# Nanobody mutations against a bacterial serine aminopeptidase S33 domain-containing protein

The target is a bacterial serine aminopeptidase S33 domain-containing protein.

Target sequence: MSTQGNPFLHNPHLDGDAFFWPAGRTGILLSHGFTATTAEIRPLAEKLHEKGYTVAAPLLPGHGTSPEDLNRVRWQDWARCGQDTLDRLFETCERVLVGGESMGGLLALTLASQNPKVAGLLLYAPAIVLNMGPADLAKLYLGAPFVTQVPRASLDNGQSWQGYPGLPLKGAIELLAFGKATRAQLSKIHQPLLLFQGRFDTTVAPKAGDIILDGVASTVKTRYWMEKSHHTLTLDVELDEIADRTIEFIEQLLLH

Starting nanobody, numbered sequentially along the chain: EVQLQASGGGFVQPGGSLRLSCAASGYDVSRVAMGWFRQAPGKEREFVSAIRALSKGTTYYADSVKGRFTISRDNSKNTVYLQMNSLRAEDTATYYCAPVWFYDDDSVTPMYDYWGQGTQVTVSS

Modelled complex:
Amino acid sequence: MSTQGNPFLHNPHLDGDAFFWPAGRTGILLSHGFTATTAEIRPLAEKLHEKGYTVAAPLLPGHGTSPEDLNRVRWQDWARCGQDTLDRLFETCERVLVGGESMGGLLALTLASQNPKVAGLLLYAPAIVLNMGPADLAKLYLGAPFVTQVPRASLDNGQSWQGYPGLPLKGAIELLAFGKATRAQLSKIHQPLLLFQGRFDTTVAPKAGDIILDGVASTVKTRYWMEKSHHTLTLDVELDEIADRTIEFIEQLLLH
Amino acid sequence: EVQLQASGGGFVQPGGSLRLSCAASGYDVSRVAMGWFRQAPGKEREFVSAIRALSKGTTYYADSVKGRFTISRDNSKNTVYLQMNSLRAEDTATYYCAPVWFYDDDSVTPMYDYWGQGTQVTVSS
């Protein structure tokens, strides 16, 4: 099923399908965020592929189809999809990094915790702790049995983001469960880690980065605050800098 | 194997100028962050300057050298430079170049414990 022309998606003209772009023997797994498709990480993936990295981006279960599909999946389905993609990268790459935006950052953390062979992590606004108060949580848990999805503020700063326009409630509960499961496994992560956070991010709590950096067992940890960016960093105004800092990190890791 | 060759040191009067070079082999200096460090006799090695990878090439300087030293990179020669102007006796040291690791926008450390020979700069009247 193609994401292009799908009426459930905002910006259905964009290509949000899974992709695998062969190049060199250093591979990068990039995962999109909750409700999104691969379209949100494709601009970053293109910059990385241009520099000679093999890049793979799965379309995660329940995404790019319908909000009802997203309400039927469990976070373990996302983890299995990520693991399958990682296994495929290792068939041709000697070094593989795992990365992702928002929920995709949780997937990167989970894969690294379960796969010591992973060389490093690339985290873009990882959704370990969402900016939700008690009232927001109550609405989510009380509404989910009765309401498929609710309206939400657009994450699209233009015509570049593809995903579900609303927030599927059961899927969102599953995202919270994924965050909790990921947080419980942070101490198993030893690999070098690169983390980006946006100063204007109102979706992920500011403390999310501190929780990750304090929780991982990694000795090499790098964090950048993107002073002009919101939640969807890979489609925001600082993408060129994010790509440069990502390439710098990968290349220095390869020297190490 | 990564190899870095620092050169261009020498004897110079206070207020004089020198340009240090750091030629790299085994990797592309445009893709990594590079830095200069120095060590005076009896002192700990200290950070002097760094330059970020790729086209943005943001530069960083220790407070003691700001306004006097300039780091630059020539990608066609795979070389990093340190232009040192208005030299002072306190700049006397062995100077070393290395790829560097950033922990954030403000925190930088050399990637290696081994530095090679370096190049001597002596500022004396």

All structures and binding effects described here are computed predictions, and none has been measured.

## 1. Candidate at position 102

Tryptophan in place of Phe102, in CDR3, is predicted to diminish binding. The backbone hydrogen bond from this position shifts from target Thr222 to Tyr224, and the neighboring binder residue, Tyr103, loses its backbone pairing with target Arg223. The larger ring may disturb how the loop lies along this target strand. Phe102 stays.

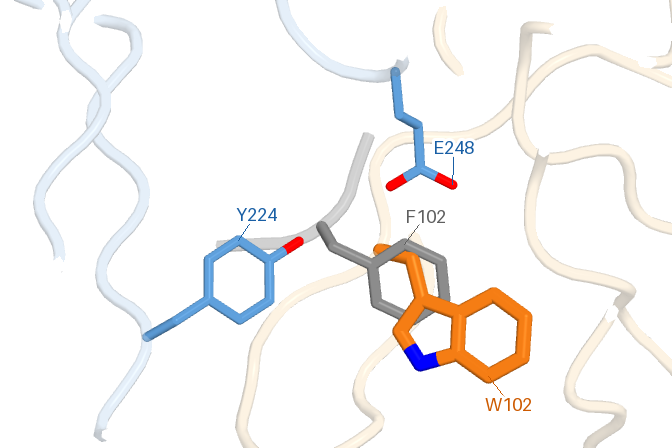
Tryptophan (orange) in place of Phe102 (gray), with target Tyr224 and Glu248 (blue). Here and below, any dashes link polar atoms that lie close in one sampled model; the description keeps to bonds found in a majority of the models.

## 2. Candidate at position 33

Leucine in place of Ala33, in CDR1, scores level with the parent sequence. The backbone hydrogen bond to target Gln252 persists, but packing against Glu248 is lost. Elsewhere, binder Trp101 gains contact with target His256, while binder Arg31 releases target Lys51. These changes may offset one another, and the mutation is not adopted.

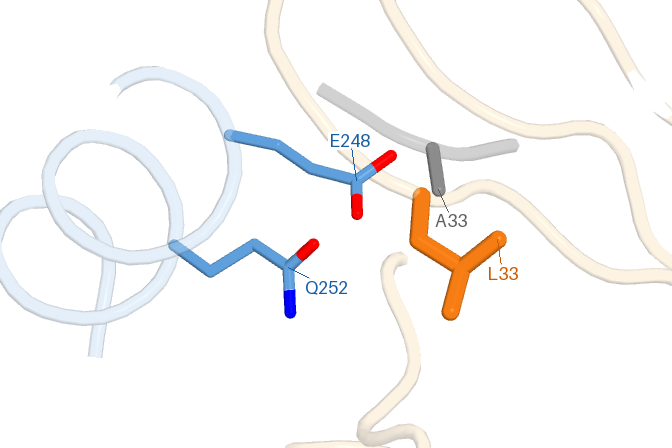
Leucine in place of Ala33, with target Glu248 and Gln252.

## 3. Candidate at position 31

With aspartate in place of Arg31, in CDR1, the nanobody is predicted to bind worse. Arginine forms a salt bridge with target Glu251 while lying near the like charge of Lys51. Aspartate reverses the arrangement, pairing with Lys51 and facing Glu251. Repulsion from that glutamate may contribute, as may the loss of binder Ala33's contacts with target Glu248 and Gln252. Arg31 is retained.

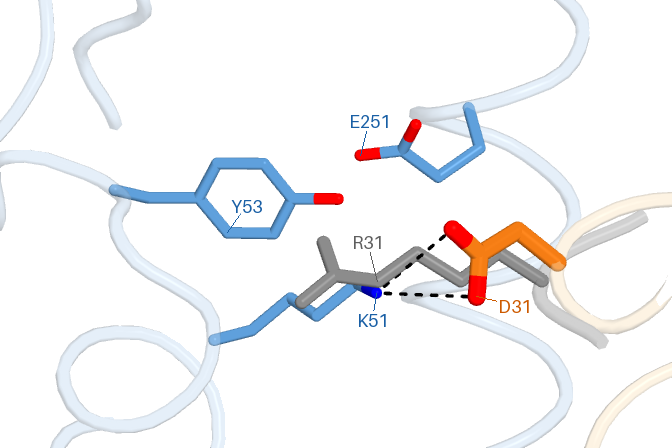
Aspartate in place of Arg31, with target Lys51, Tyr53 and Glu251.

## 4. Candidate at position 31

Glycine in place of Arg31 is predicted to be tolerated, with no clear gain. It only grazes the target helix, giving up the Glu251 salt bridge but also removing a positive charge near Lys51. Binder Ser55 gains hydrogen bonds to target Glu241 and Asp244. The salt bridge thus appears dispensable, and an acid here seems more costly than no side chain. The parent sequence is unchanged.

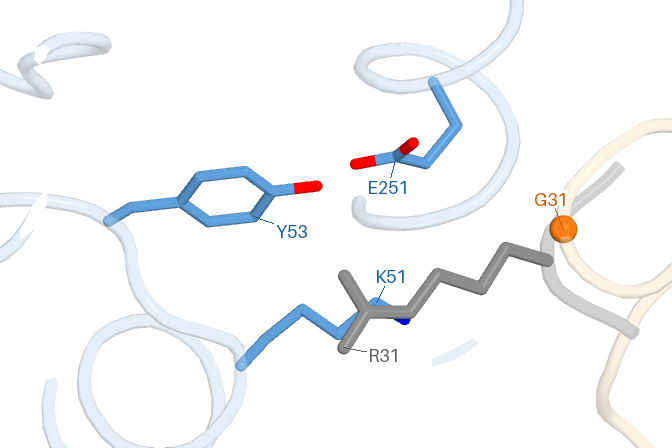
Glycine in place of Arg31, with target Lys51, Tyr53 and Glu251.

## 5. Candidate at position 52

Glutamine in place of Arg52, in CDR2, scores far below the parent sequence. Arginine forms a salt bridge with target Glu248, hydrogen-bonds to Tyr224, and packs against Tyr224 and the like-charged Arg245. The candidate cannot be placed reliably on the target, so its contacts are unknown. Shorter, neutral glutamine probably cannot link the strand and helix as arginine does. Arg52 stays.

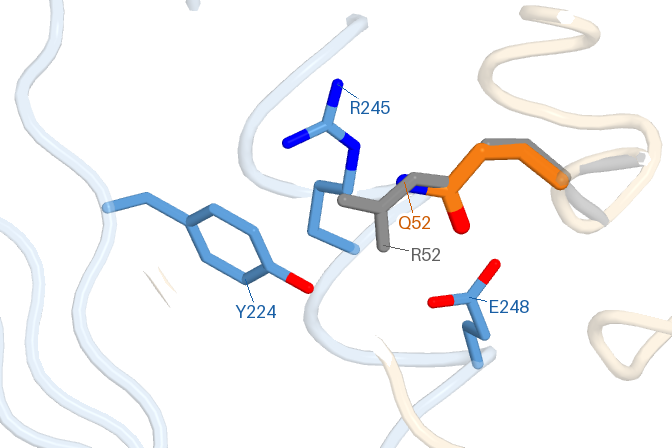
Glutamine in place of Arg52, laid onto the earlier design's pose, with target Tyr224, Arg245 and Glu248.

## 6. Candidate at position 53

Tryptophan in place of Ala53, in CDR2, is predicted to be severely damaging. Alanine rests against target Glu248 and hydrogen-bonds to it through the backbone. With tryptophan, no dependable binding arrangement emerges. A bulky indole probably lacks room where the loop approaches the helix so closely, and the mutation is dropped.

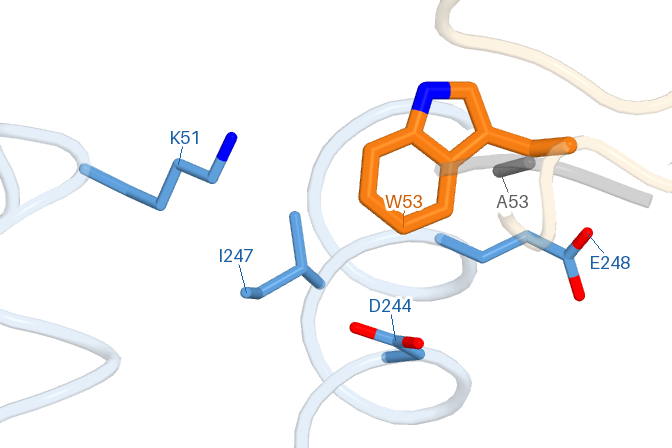
Tryptophan in place of Ala53, with target Lys51, Asp244, Ile247 and Glu248.

## 7. Candidate at position 53

Glycine in place of Ala53 is predicted to boost binding. The backbone keeps its hydrogen bond to target Glu248 and adds one to Arg245, while binder Leu54 takes over the packing against Glu248. Removing the methyl group may let the loop settle more comfortably against the helix. This candidate becomes the parent sequence.

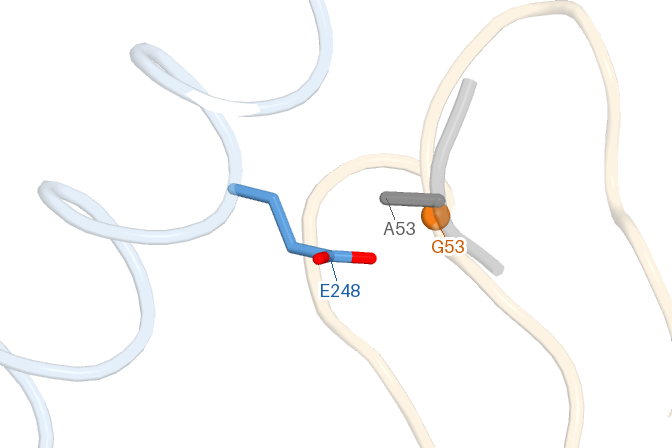
Glycine in place of Ala53, with target Glu248.

## 8. Candidate at position 111

Leucine in place of Met111, in CDR3, leaves predicted binding about the same. Methionine packs against target Gln252 and Leu255, whereas leucine keeps only the Leu255 contact. Binder Tyr112 gains a hydrogen bond to the Leu255 backbone. Either hydrophobic side chain seems adequate at this end of the helix, and Met111 remains.

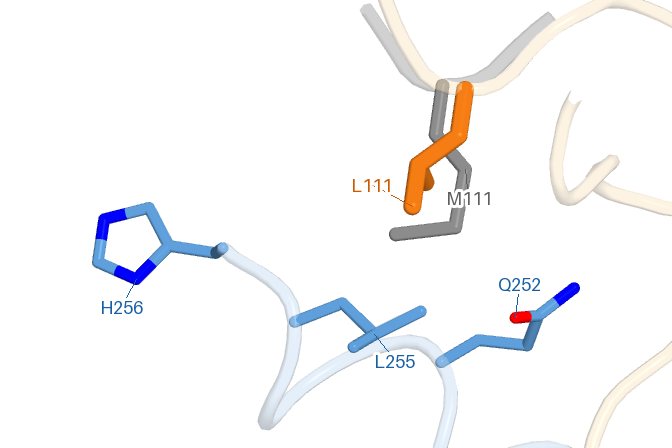
Leucine in place of Met111, with target Gln252, Leu255 and His256.

## 9. Candidate at position 103

Arginine in place of Tyr103, in CDR3, is predicted to be advantageous. Both residues pair with target Arg223 backbone to backbone. No new contact appears, and binder Val2 and Arg31 lose packing against target Leu255 and Lys51, respectively. The contacts therefore do not explain the gain. Arg103 joins Gly53 in the parent sequence.

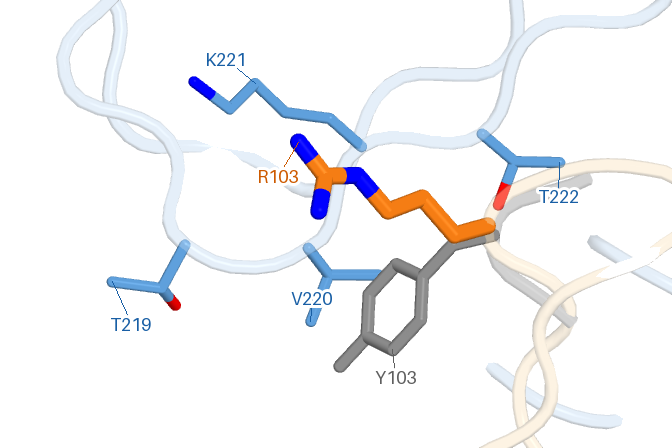
Arginine in place of Tyr103, with target Thr219, Val220, Lys221 and Thr222.

## 10. Candidate at position 103

Tryptophan in place of Arg103 scores below the parent sequence. It preserves the backbone pairing with target Arg223 and adds packing against Thr219, Val220 and Lys221, so the extra contact brings no predicted benefit. This largely polar stretch may suit a flexible, charged side chain better than an aromatic ring. Arg103 is kept.

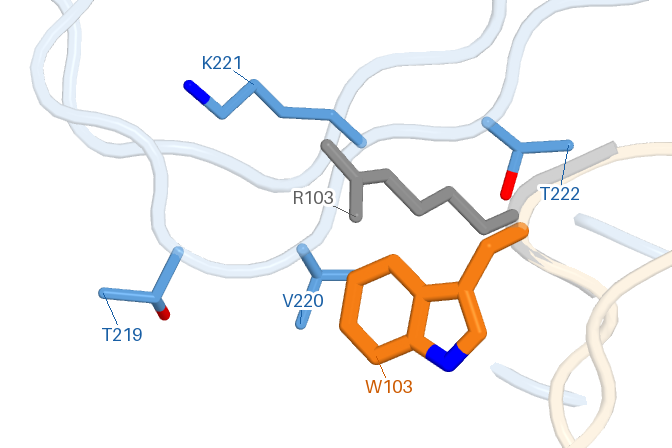
Tryptophan in place of Arg103, with target Thr219, Val220, Lys221 and Thr222.

## 11. Candidate at position 33

With asparagine in place of Ala33, the nanobody is predicted to bind much worse. Alanine packs against target Glu248 in the parent sequence, but the candidate's position on the target is uncertain. Since leucine is tolerated here, size alone is an unlikely cause. The cost of burying a polar amide is more plausible. The mutation is discarded.

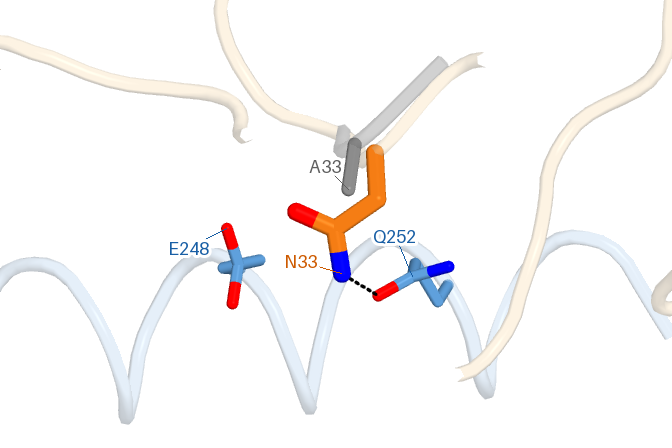
Asparagine in place of Ala33, with target Glu248 and Gln252.

## 12. Candidate at position 54

Lysine in place of Leu54, in CDR2, is predicted to diminish binding. Leucine lies against target Asp244, Ile247 and Glu248, whereas lysine makes no consistent contact, despite the acids on this helix. The site appears to reward nonpolar packing on Ile247 and the carbon portions of its neighbors more than a complementary charge. Leu54 stays.

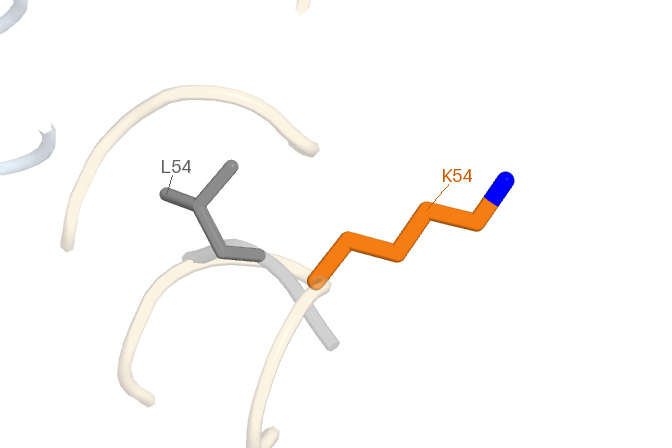
Lysine in place of Leu54, with the old binder laid onto the new pose and no target residue close enough to be drawn.

## 13. Candidate at position 33

Leucine in place of Ala33, now alongside Gly53 and Arg103, scores above the parent sequence. Position 33 exchanges packing against target Glu248 for a backbone hydrogen bond to Gln252. CDR3 also rearranges: Phe102 packs against target Thr222, Asp104 reaches target Leu213, and Arg103 trades its pairing with target Arg223 for a hydrogen bond to the Thr219 backbone.

Leucine may act indirectly by reseating CDR3. Its neutral result in candidate 2 suggests that the benefit depends on Gly53, Arg103 or both. Leu33 is carried forward.

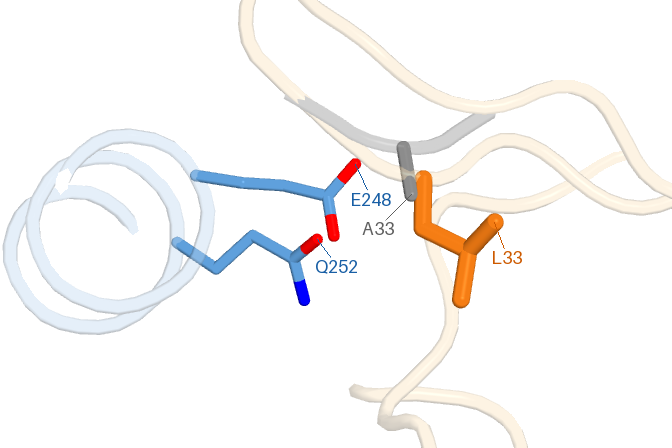
Leucine in place of Ala33, with target Glu248 and Gln252.

## 14. Candidate at position 53

Alanine in place of Gly53, restoring the starting residue, is predicted to be damaging. The backbone hydrogen bonds to target Arg245 and Glu248 both survive, so they alone cannot account for glycine's advantage. The methyl group again packs against Glu248, while binder Leu54 loses that contact. Even a small side chain seems to crowd this spot, and Gly53 is retained.

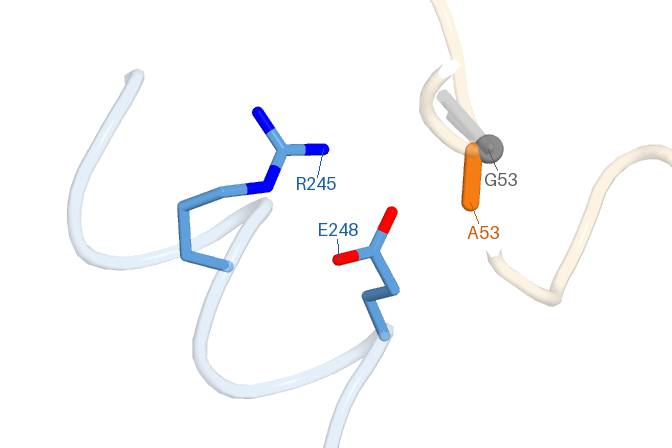
Alanine in place of Gly53, with target Arg245 and Glu248.

## 15. Candidate at position 54

Tyrosine in place of Leu54 yields a candidate that is predicted to bind worse. The ring keeps leucine's contacts with target Asp244, Ile247 and Glu248 and extends to Glu251, but binder Gly53 loses its hydrogen bond to target Arg245. The added bulk may shift the loop from its close fit. Leu54 remains.

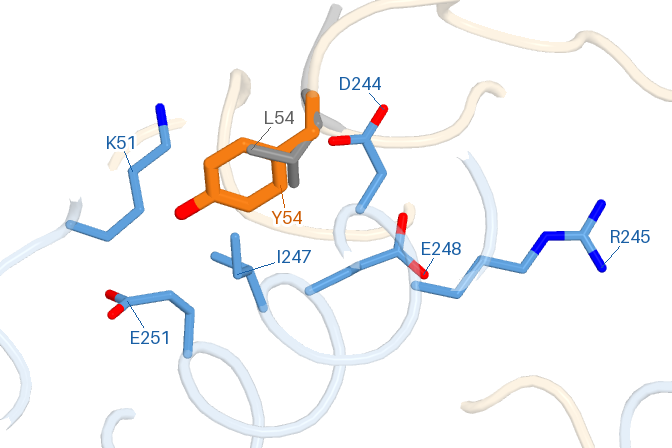
Tyrosine in place of Leu54, with target Lys51, Asp244, Arg245, Ile247, Glu248 and Glu251.

## 16. Candidate at position 33

Serine in place of Leu33 scores far below the parent sequence. It hydrogen-bonds to target Glu248 through both backbone and side chain, giving up the bond to Gln252. Binder Phe102 loses its packing against target Thr222 and Tyr224, and binder Asp104 leaves target Leu213. As with asparagine, a polar group seems ill suited here, perhaps because it supports CDR3 poorly. Leu33 stays.

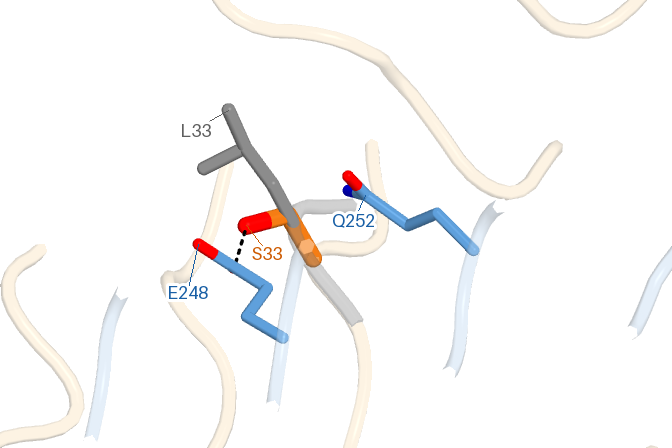
Serine in place of Leu33, with target Glu248 and Gln252.

## 17. Candidate at position 103

Valine in place of Arg103 is predicted to diminish binding. The hydrogen bond to the target Thr219 backbone gives way to backbone pairing with Arg223. Binder Asp104 also loses its packing against target Leu213 and Lys221, along with its backbone pairing with Lys221. Short, nonpolar valine probably cannot hold the loop as arginine does, so Arg103 is kept.

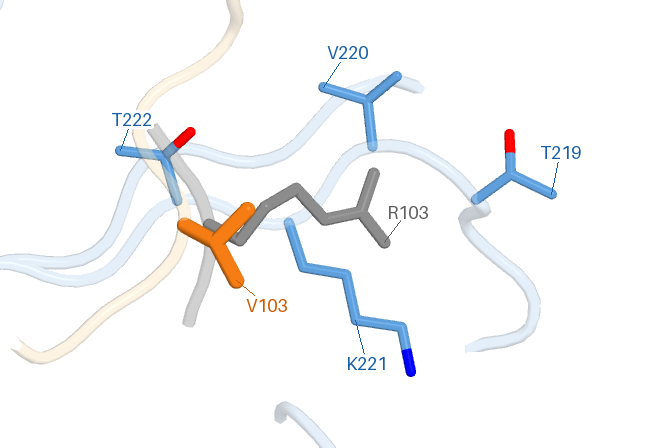
Valine in place of Arg103, with target Thr219, Val220, Lys221 and Thr222.

## Final design and target preferences

The best design is candidate 13, carrying Leu33, Gly53 and Arg103. It is predicted to bind far better than the starting nanobody, and its interface is modelled with confidence.

Final sequence: EVQLQASGGGFVQPGGSLRLSCAASGYDVSRVLMGWFRQAPGKEREFVSAIRGLSKGTTYYADSVKGRFTISRDNSKNTVYLQMNSLRAEDTATYYCAPVWFRDDDSVTPMYDYWGQGTQVTVSS

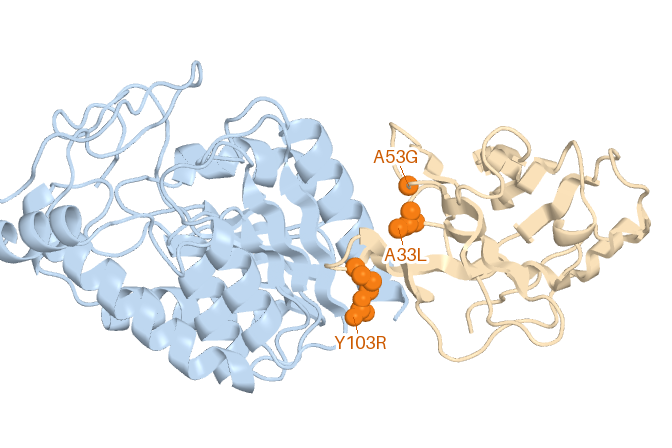
The final complex, with the target in pale blue, the binder in pale orange and side chains that differ from the start as orange spheres.

The predictions favor a binder that spans the target helix around Glu248 and Gln252 and the strand from Val220 to Tyr224. In CDR2, they favor arginine at 52 to link target Glu248 and Tyr224, glycine at 53 for a close approach, and leucine at 54 against target Ile247. In CDR1, position 33 prefers a nonpolar side chain, with leucine best once Gly53 and Arg103 are present, while position 31 accepts arginine or glycine.

In CDR3, phenylalanine at 102 and a long, charged arginine at 103 are favored along the strand, and methionine or leucine serves at 111. Binder Trp101 packs among target Val220, Phe249 and Leu253, although its importance is untested.

The predictions disfavor an acid at 31, polar residues at 33, glutamine at 52, added bulk at 53 or 102, lysine or tyrosine at 54, and aromatic residues or valine at 103. Larger rings that merely add contact are not predicted to help.